A lysine on one of the target's strands gave this site a distinctive charged landmark, with histidine and arginine side chains nearby and loops all around. The target was a tRNA-dihydrouridine synthase from Pseudomonadota, or possibly one domain of it, and the binder was a helical minibinder of 93 residues. All structures and outcomes described here were computed, with nothing measured at the bench.

Target sequence: MTLSSASNANLQIGSVTVPGTVVLAPMAGITDAPLRRMALRYGASLAVSEMVASDALARGHEETVLRAEGEGVAIHAVQLAGNEPASMARAAKMAEAAGARIIDINMGCPAKRVTTGLAGSALLRDLDLATSIIESVVGAVDVPVTLKTRLGWDDAATVAPELARRAEAIGVQLVTIHARTRCQFYTGRADWAAIRAVRQAVRIPVLANGDLVAAEDAPAMLAASGADGLMIGRGAQGRPWFPGQVQARLAGGSTPADPPLDEQRDVLLELYEGWLSHYGRELGMRCARKHIGWSLAAAAVTAGRPPEAARGWRQRLLTLEEPAQVAQGIRDAFDELAWRAAA

Starting binder sequence: SEEELEEEYKKELLQLLYDLNSYFGDPDEYNFSELGSLSFDELKKEIEEYLEEMQPYLEYEGEGAAKMFNAFKKAFEEVFEEYYEELEELRKQ

Predicted complex (target, then binder):
Amino acid sequence: MTLSSASNANLQIGSVTVPGTVVLAPMAGITDAPLRRMALRYGASLAVSEMVASDALARGHEETVLRAEGEGVAIHAVQLAGNEPASMARAAKMAEAAGARIIDINMGCPAKRVTTGLAGSALLRDLDLATSIIESVVGAVDVPVTLKTRLGWDDAATVAPELARRAEAIGVQLVTIHARTRCQFYTGRADWAAIRAVRQAVRIPVLANGDLVAAEDAPAMLAASGADGLMIGRGAQGRPWFPGQVQARLAGGSTPADPPLDEQRDVLLELYEGWLSHYGRELGMRCARKHIGWSLAAAAVTAGRPPEAARGWRQRLLTLEEPAQVAQGIRDAFDELAWRAAA
Amino acid sequence: SEEELEEEYKKELLQLLYDLNSYFGDPDEYNFSELGSLSFDELKKEIEEYLEEMQPYLEYEGEGAAKMFNAFKKAFEEVFEEYYEELEELRKQ
């Protein structure tokens, strides 16, 4: 592994060349089209769509919705989830017809309590069913298929390396591994080194995922995991520039600074308008709330303040009922942060 | 003890939330170490707010997403009920 390789690397996902190695994770209710476009503008290499359930085959409107999700995105990557091979294959064909250039399979296993009486509880523990789903999706489309999964369920059954081997043999072109262990995931740290077993099991690209929130830690994450790239979850919340900062850090040298406060303000205002346009007024205002909170917390840090300094503004903005009031409140919050930073 | 009971049920809530986030995208959505420091009641509140925020998502998804989401909601409600029932029983002793 050389600095030249890391700084100039592109992910090769079958026939698709991704410009870079740092991917924005799919997060339902968060990584909508406005956010994905902004993250890509700020240097994310790829942004995976919000998960789409395989039984979302409603007539006539599904293709149009999937196509709209890809507008303004050079490489539209659509994540699918489901526990029925035929349904997954149909959804993959629809996504491909709608312009998806990558189909990502979400192989997340629901808890046993959730899936008692549903077919999905066996997925992580039934490699044959997982294999059938992967086979059906790969067989249904011509675009590259990728897989996202986690290390495993309990200490006695770690399936990720074997699942990755089977996925590669079927024709999957990239795997992403979430690095938290199941036993102590809320009190432990991401086990980036555990991804190395998956990396050793396959030749296709492997992405490491979990707990990267400081770009300075990205080289350590790659070194420990042996991964070919990184997938960013919560580190990008309120910080659409974060994946690009990580990419720049991996190219060698210092981490780029956050955008100045006036640029951060303009980004949030643009996103806010995008959410109103995308979801409509009422839903757009609701969906924007967490993003506004995250963005104001990030702005406080840029201003040399703890993220908690934004709490008062967050609370005030969440009570406003008119989009213009929210937009003005955003401007006022950033003006106050900039004034205090100059004082 | 009440402390042991609380930690047992917090672990189950966090496992459910981890599985929900895995199913609907990426478990890296949350800082689970920070969530683990919350009391059960604080964690319950965070989960309820999250589930309310997810509700509009159903309008853009098919019936399968709605079915799975409702199964998660039911599972959370079951854990909430079990905890309070066992806490009440423990306090009678």

That lysine, Lys148, formed a salt bridge with Asp26 in the loop following the binder's first helix. Helix 1 itself ran from the target's Phe185 and Tyr186, past Arg150, to Met51. Helix 3 rested against the target's Leu283 and Arg286, while helix 4 lay along its Arg113 and Val114. Each step made one swap in the working design, meaning the best binder up to that point.

## Step 1: Tyr18 in helix 1

Y18N sharply decreased predicted affinity, and the starting sequence remained the working design. The binder's tyrosine had lain against the target's Arg150, His178, Arg180 and Phe185, whereas asparagine reached only Phe185. Binder Asp26 also lost its backbone hydrogen bond to target Pro26. An aromatic ring offers a broad face to flat arginine and histidine groups, and a short amide probably could not fill the same space.

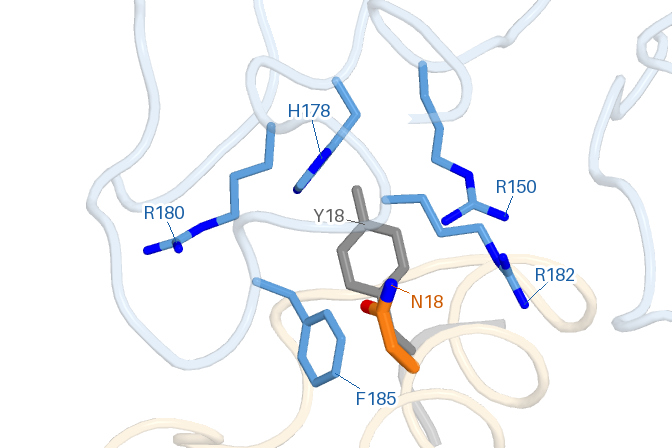
Y18N beside target Arg150, His178, Arg180 and Phe185, with the old side chain in gray, the new one in orange and target residues in blue. Each close-up shows one of several predicted models, with close polar atoms joined by dashes; the discussion ignores those that don't recur across predictions.

## Step 2: Glu53 in helix 3

With E53Y, predicted affinity was essentially unchanged, and the swap was not kept. Glutamate had only grazed the target's Lys290. Tyrosine settled against that lysine and target Gly29, and hydrogen-bonded to the glycine's backbone. The contacts do not explain why this fuller fit brought no benefit.

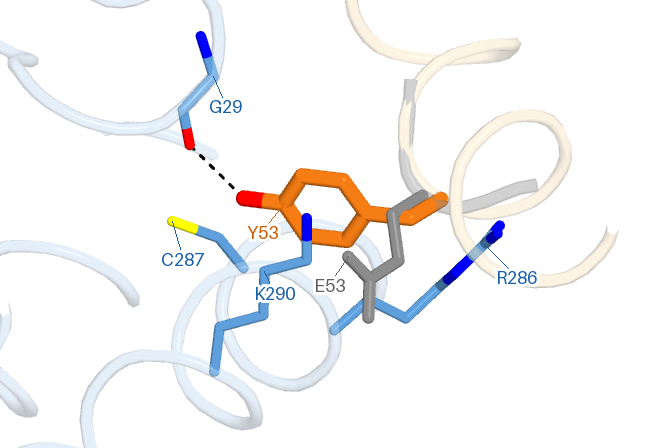
E53Y with target Gly29, Arg286, Cys287 and Lys290.

## Step 3: Glu29 in the loop

E29Y outperformed the starting binder in silico and became the working design. Glutamate had rested on the target's Met27 and Ile30. Tyrosine lay against Ile30 and Trp294, keeping the hydrogen bond between its own backbone and target Gln237. These largely nonpolar neighbours plausibly suited a ring better than a carboxylate, which is costly to take out of water. Next door, binder Asp28 gained contacts with target Arg234, although binder Ser22 lost its hydrogen bond to target Arg150.

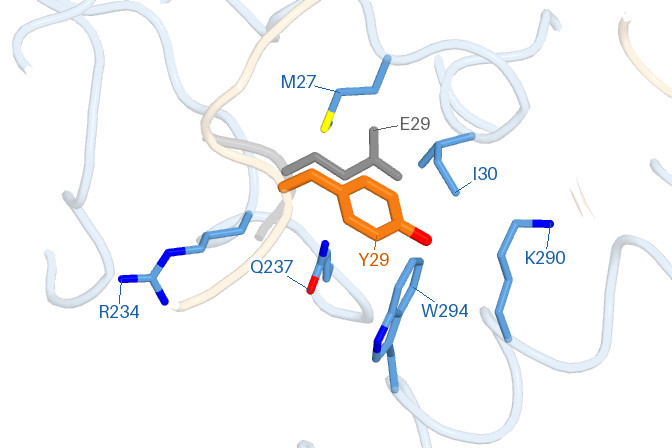
E29Y among target Met27, Ile30, Gln237 and Trp294.

## Step 4: Tyr23 in helix 1

Predicted affinity increased with Y23F, which was carried forward alongside E29Y. Tyrosine had contacted the target's Met51 and Ala81. Phenylalanine sat among Val52, Ala81, Gly82 and Pro110, with its backbone still hydrogen-bonded to target Asn106. Removing the hydroxyl seems to have let the ring settle into a mostly nonpolar pocket. Contacts shifted further away too: binder Asn21 met target Met27, and binder Tyr29 gained a hydrogen bond to the backbone of target Ala25.

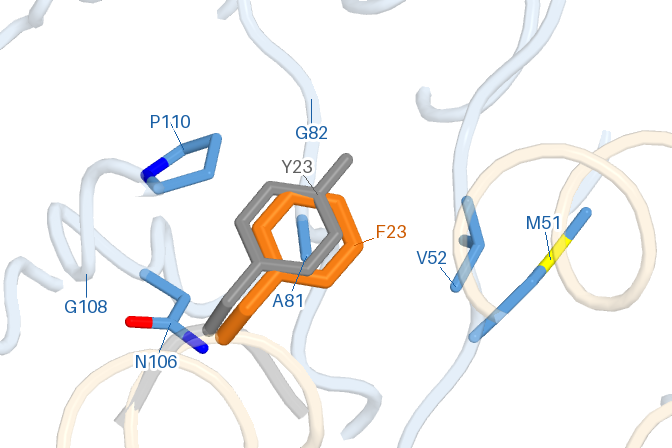
Y23F with target Met51, Val52, Ala81, Gly82 and Pro110.

## Step 5: Met54 in helix 3

M54E underperformed the working design by a wide margin in silico and was discarded. Methionine had made no lasting contact with the target, while glutamate formed a salt bridge with its Lys290. Meanwhile, binder Phe23 lost touch with target Val52 and Gly82. The methionine may have supported the binder's own helical packing, a job poorly suited to a charged residue, but the interface contacts alone do not account for so large a drop.

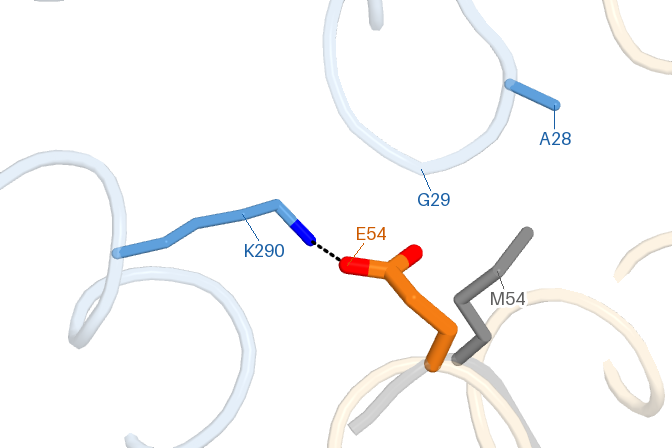
M54E near target Ala28, Gly29 and Lys290.

## Step 6: Ser33 in helix 2

S33E lowered predicted affinity, so serine stayed. In the working design it had only brushed the target's Tyr186, and the longer glutamate reached target Gly188 and hydrogen-bonded to its backbone. However, binder Phe23 and Phe24 both came away from target Val52. The new polar contact may have been worth less than the nonpolar packing that was rearranged.

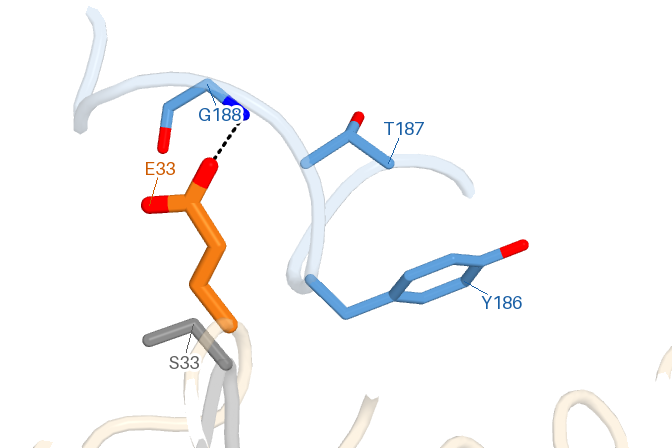
S33E alongside target Tyr186, Thr187 and Gly188.

## Step 7: Tyr18 revisited

Y18N, now made in the binder carrying Y23F+E29Y, again caused a large decrease in predicted affinity and was dropped. Tyrosine had been nestled against the target's Arg150, His178, Arg182 and Phe185, but asparagine merely skimmed Arg150 and Phe185. Seeing the same result in both backgrounds strengthened the inference that this ring anchored helix 1.

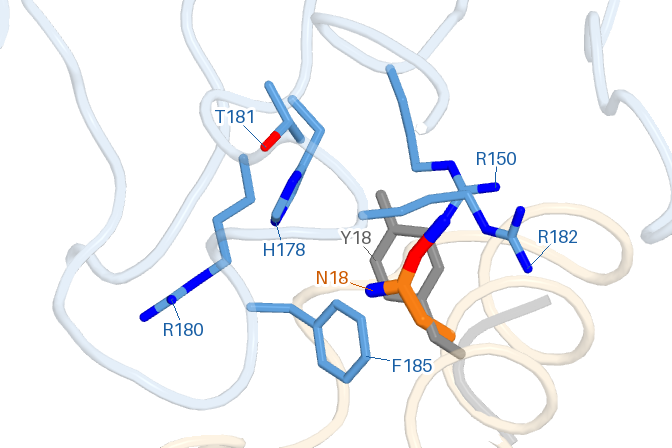
Y18N with target Arg150, His178, Arg182 and Phe185.

## Step 8: Glu61 in helix 3

The E61H variant was on a par with the working design in silico and was not adopted. Glutamate had sat close to the like charge of target Glu50, but it had also leaned on target Met51 and hydrogen-bonded to the backbone of Val52. Histidine exchanged all this for contact with target Val65. Relief of the repulsion may have roughly offset the lost interactions.

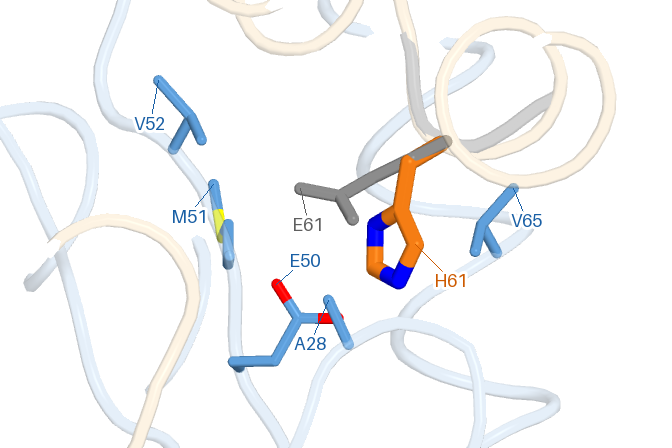
E61H among target Glu50, Met51, Val52 and Val65.

## Step 9: Pro56 in helix 3

Predicted affinity decreased with P56F, and proline was retained. Phenylalanine kept proline's contacts with the target's Leu283 and Arg286 and added Glu282, so the local contacts give no clear cause. The bulkier ring may have nudged the binder's pose, since binder Asn21 and Phe23 parted from target Met27 and Val52, respectively.

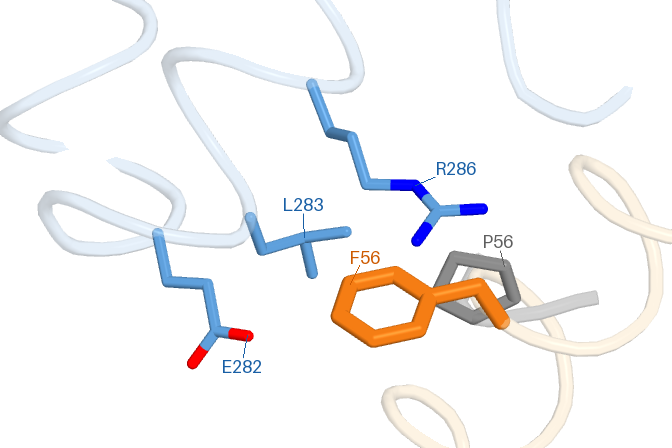
P56F against target Glu282, Leu283 and Arg286.

## Step 10: Glu63 in helix 4

The charge reversal E63R underperformed in silico and was set aside. Glutamate had made only glancing contact with target Glu62. Arginine formed salt bridges with the target's Glu50 and Glu69, and its backbone hydrogen-bonded to that of target Ala53. Attractive as this looked, binder Phe23 lost its contacts with target Val52 and Gly82. Salt bridges must repay the cost of stripping water from their charges, and these perhaps had too little left over to offset the change.

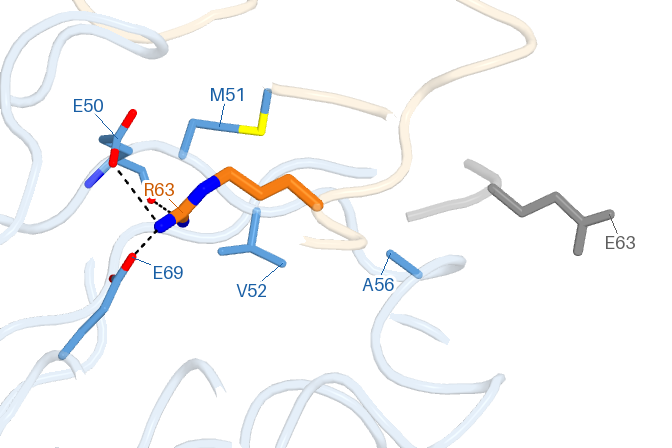
E63R with target Glu50, Val52 and Glu69, the old binder superimposed on the new pose.

## Step 11: Ala75 in helix 4

A75R decreased predicted affinity, leaving the working design as it was. Alanine had tucked against the target's Arg113, and arginine gave up that contact for a hydrogen bond to the backbone of target Val114. A long, positive side chain was probably an awkward neighbour for Arg113, which the working design surrounded with glutamates and small nonpolar residues.

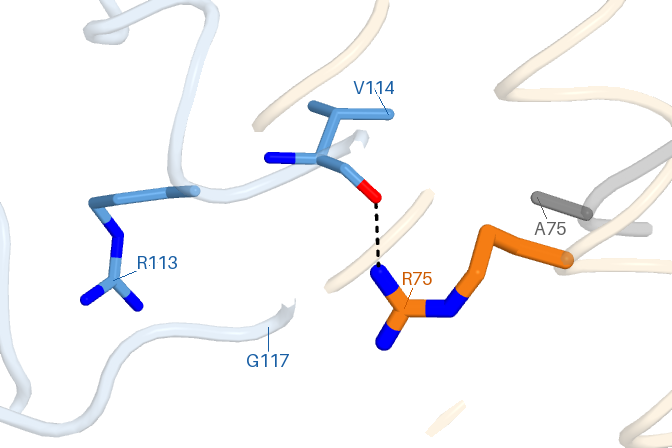
A75R next to target Arg113, Val114 and Gly117.

## Step 12: Ala71 in helix 4

In silico, A71K underperformed the working design, and it went no further. Alanine and lysine alike scarcely reached the target's Val114, so direct contacts do not explain the result. Binder Phe23 and Phe24 both lost contact with target Val52, which suggests an indirect effect on how the binder sat.

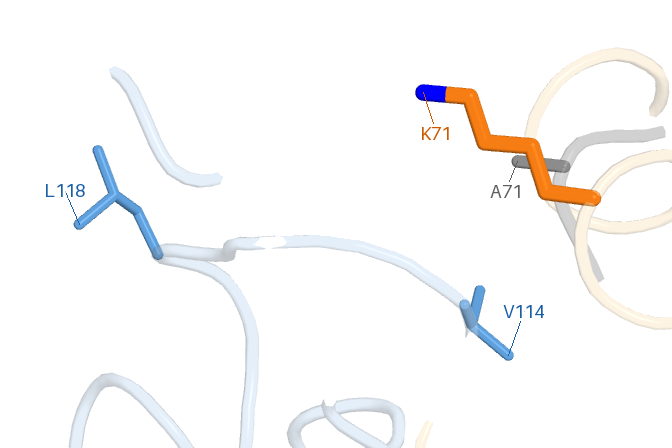
A71K with target Val114 and Leu118.

## Step 13: Glu82 in helix 4

After E82Q, predicted affinity fell, and glutamate was kept. Its salt bridge with target Arg113 had become a hydrogen bond in the variant. Because glutamine is nearly the same size and shape, the missing negative charge is the likeliest explanation, although binder Phe23 and Phe24 also shifted from target Val52 to Met51.

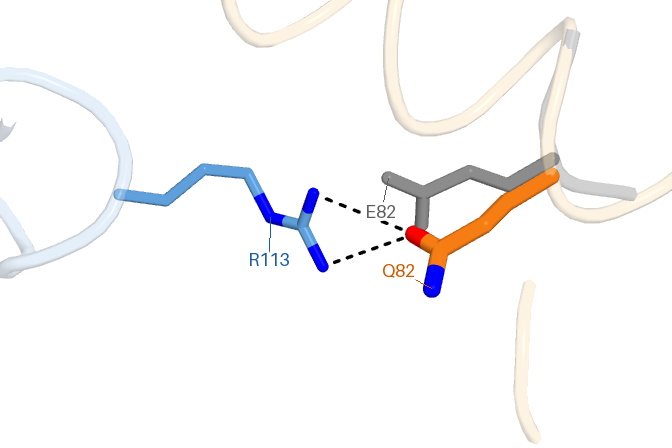
E82Q beside target Arg113.

## Step 14: Lys11 in helix 1

The binder with K11W underperformed in silico and was not carried forward. Lysine had lain along the target's Tyr186, while tryptophan spread over Arg182 and Phe185 as well. At the same time, binder Tyr18 lost its contact with Arg182, though it gained a hydrogen bond to target His178. The indole may have competed for a surface that Tyr18 already used well.

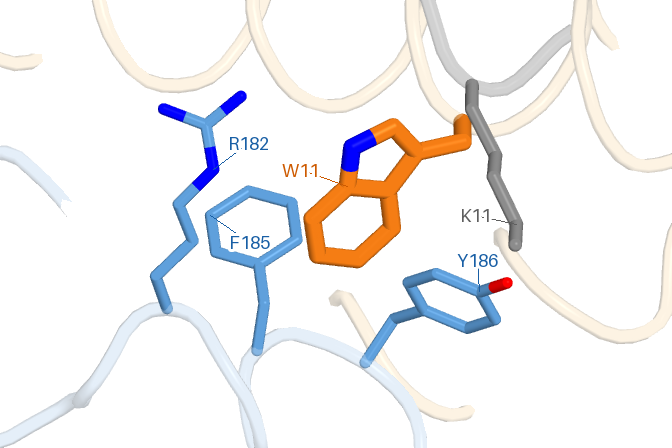
K11W with target Arg182, Phe185 and Tyr186.

## Step 15: Glu63 revisited

E63I brought a decrease in predicted affinity, so the working design stood. Isoleucine rested on target Arg59 in place of glutamate's faint contact with target Glu62, and binder Phe23 again left target Val52 and Gly82. Since a positive and a nonpolar replacement both fell short, drawing position 63 onto the target may have disturbed the fit elsewhere, or glutamate may have helped stabilize the start of its own helix.

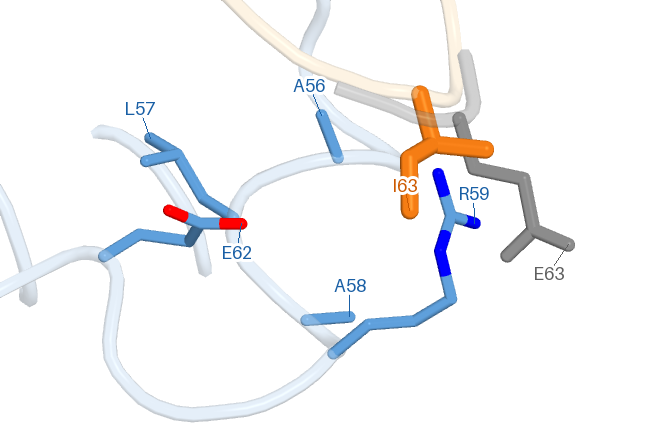
E63I near target Ala56, Arg59 and Glu62.

## The resulting design

The best design overall carried Y23F+E29Y, and in silico it far outperformed the starting binder.

Final binder sequence: SEEELEEEYKKELLQLLYDLNSFFGDPDYYNFSELGSLSFDELKKEIEEYLEEMQPYLEYEGEGAAKMFNAFKKAFEEVFEEYYEELEELRKQ

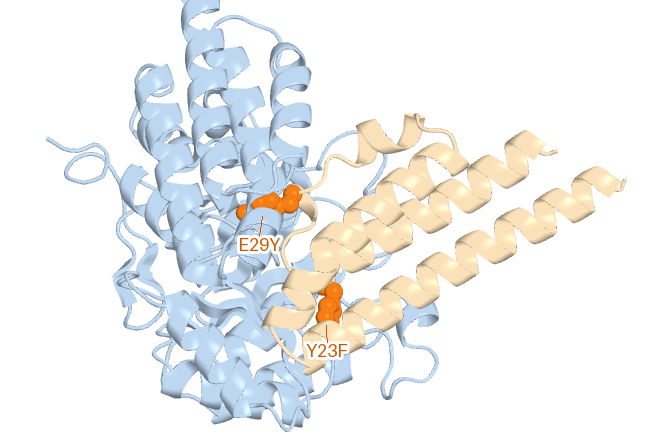
The whole final complex, with the target in pale blue, the binder in pale orange and the side chains changed by Y23F+E29Y as orange spheres.

## What this target wants from a binder

The predictions favored aromatic side chains at binder positions 18, 23 and 29. Tyrosine at 18 covered the target's Arg150, His178, Arg182 and Phe185. Phenylalanine was preferred to tyrosine at 23, beside target Val52, Ala81 and Pro110. Tyrosine was preferred to glutamate at 29, where it ended up against target Ala25, Met27 and Ile30.

Around these rings, the modelled interface paired binder acids with target bases: Asp19 with Arg150 and Arg182, Asp26 with Lys148, and Glu12, Glu78 and Glu82 with Arg113. Of these acids only Glu82 was tested, and there the charge was favored over a neutral amide.

The predictions argued most strongly against shortening binder Tyr18 to asparagine or replacing Met54 with glutamate. They also disfavored positive side chains at binder positions 71 and 75, large rings at 11 and 56, glutamate at 33, and arginine or isoleucine at 63. Many of those swaps gained a local contact while the packing around Phe23 changed, so a new contact is best judged together with what happens across the rest of the modelled interface.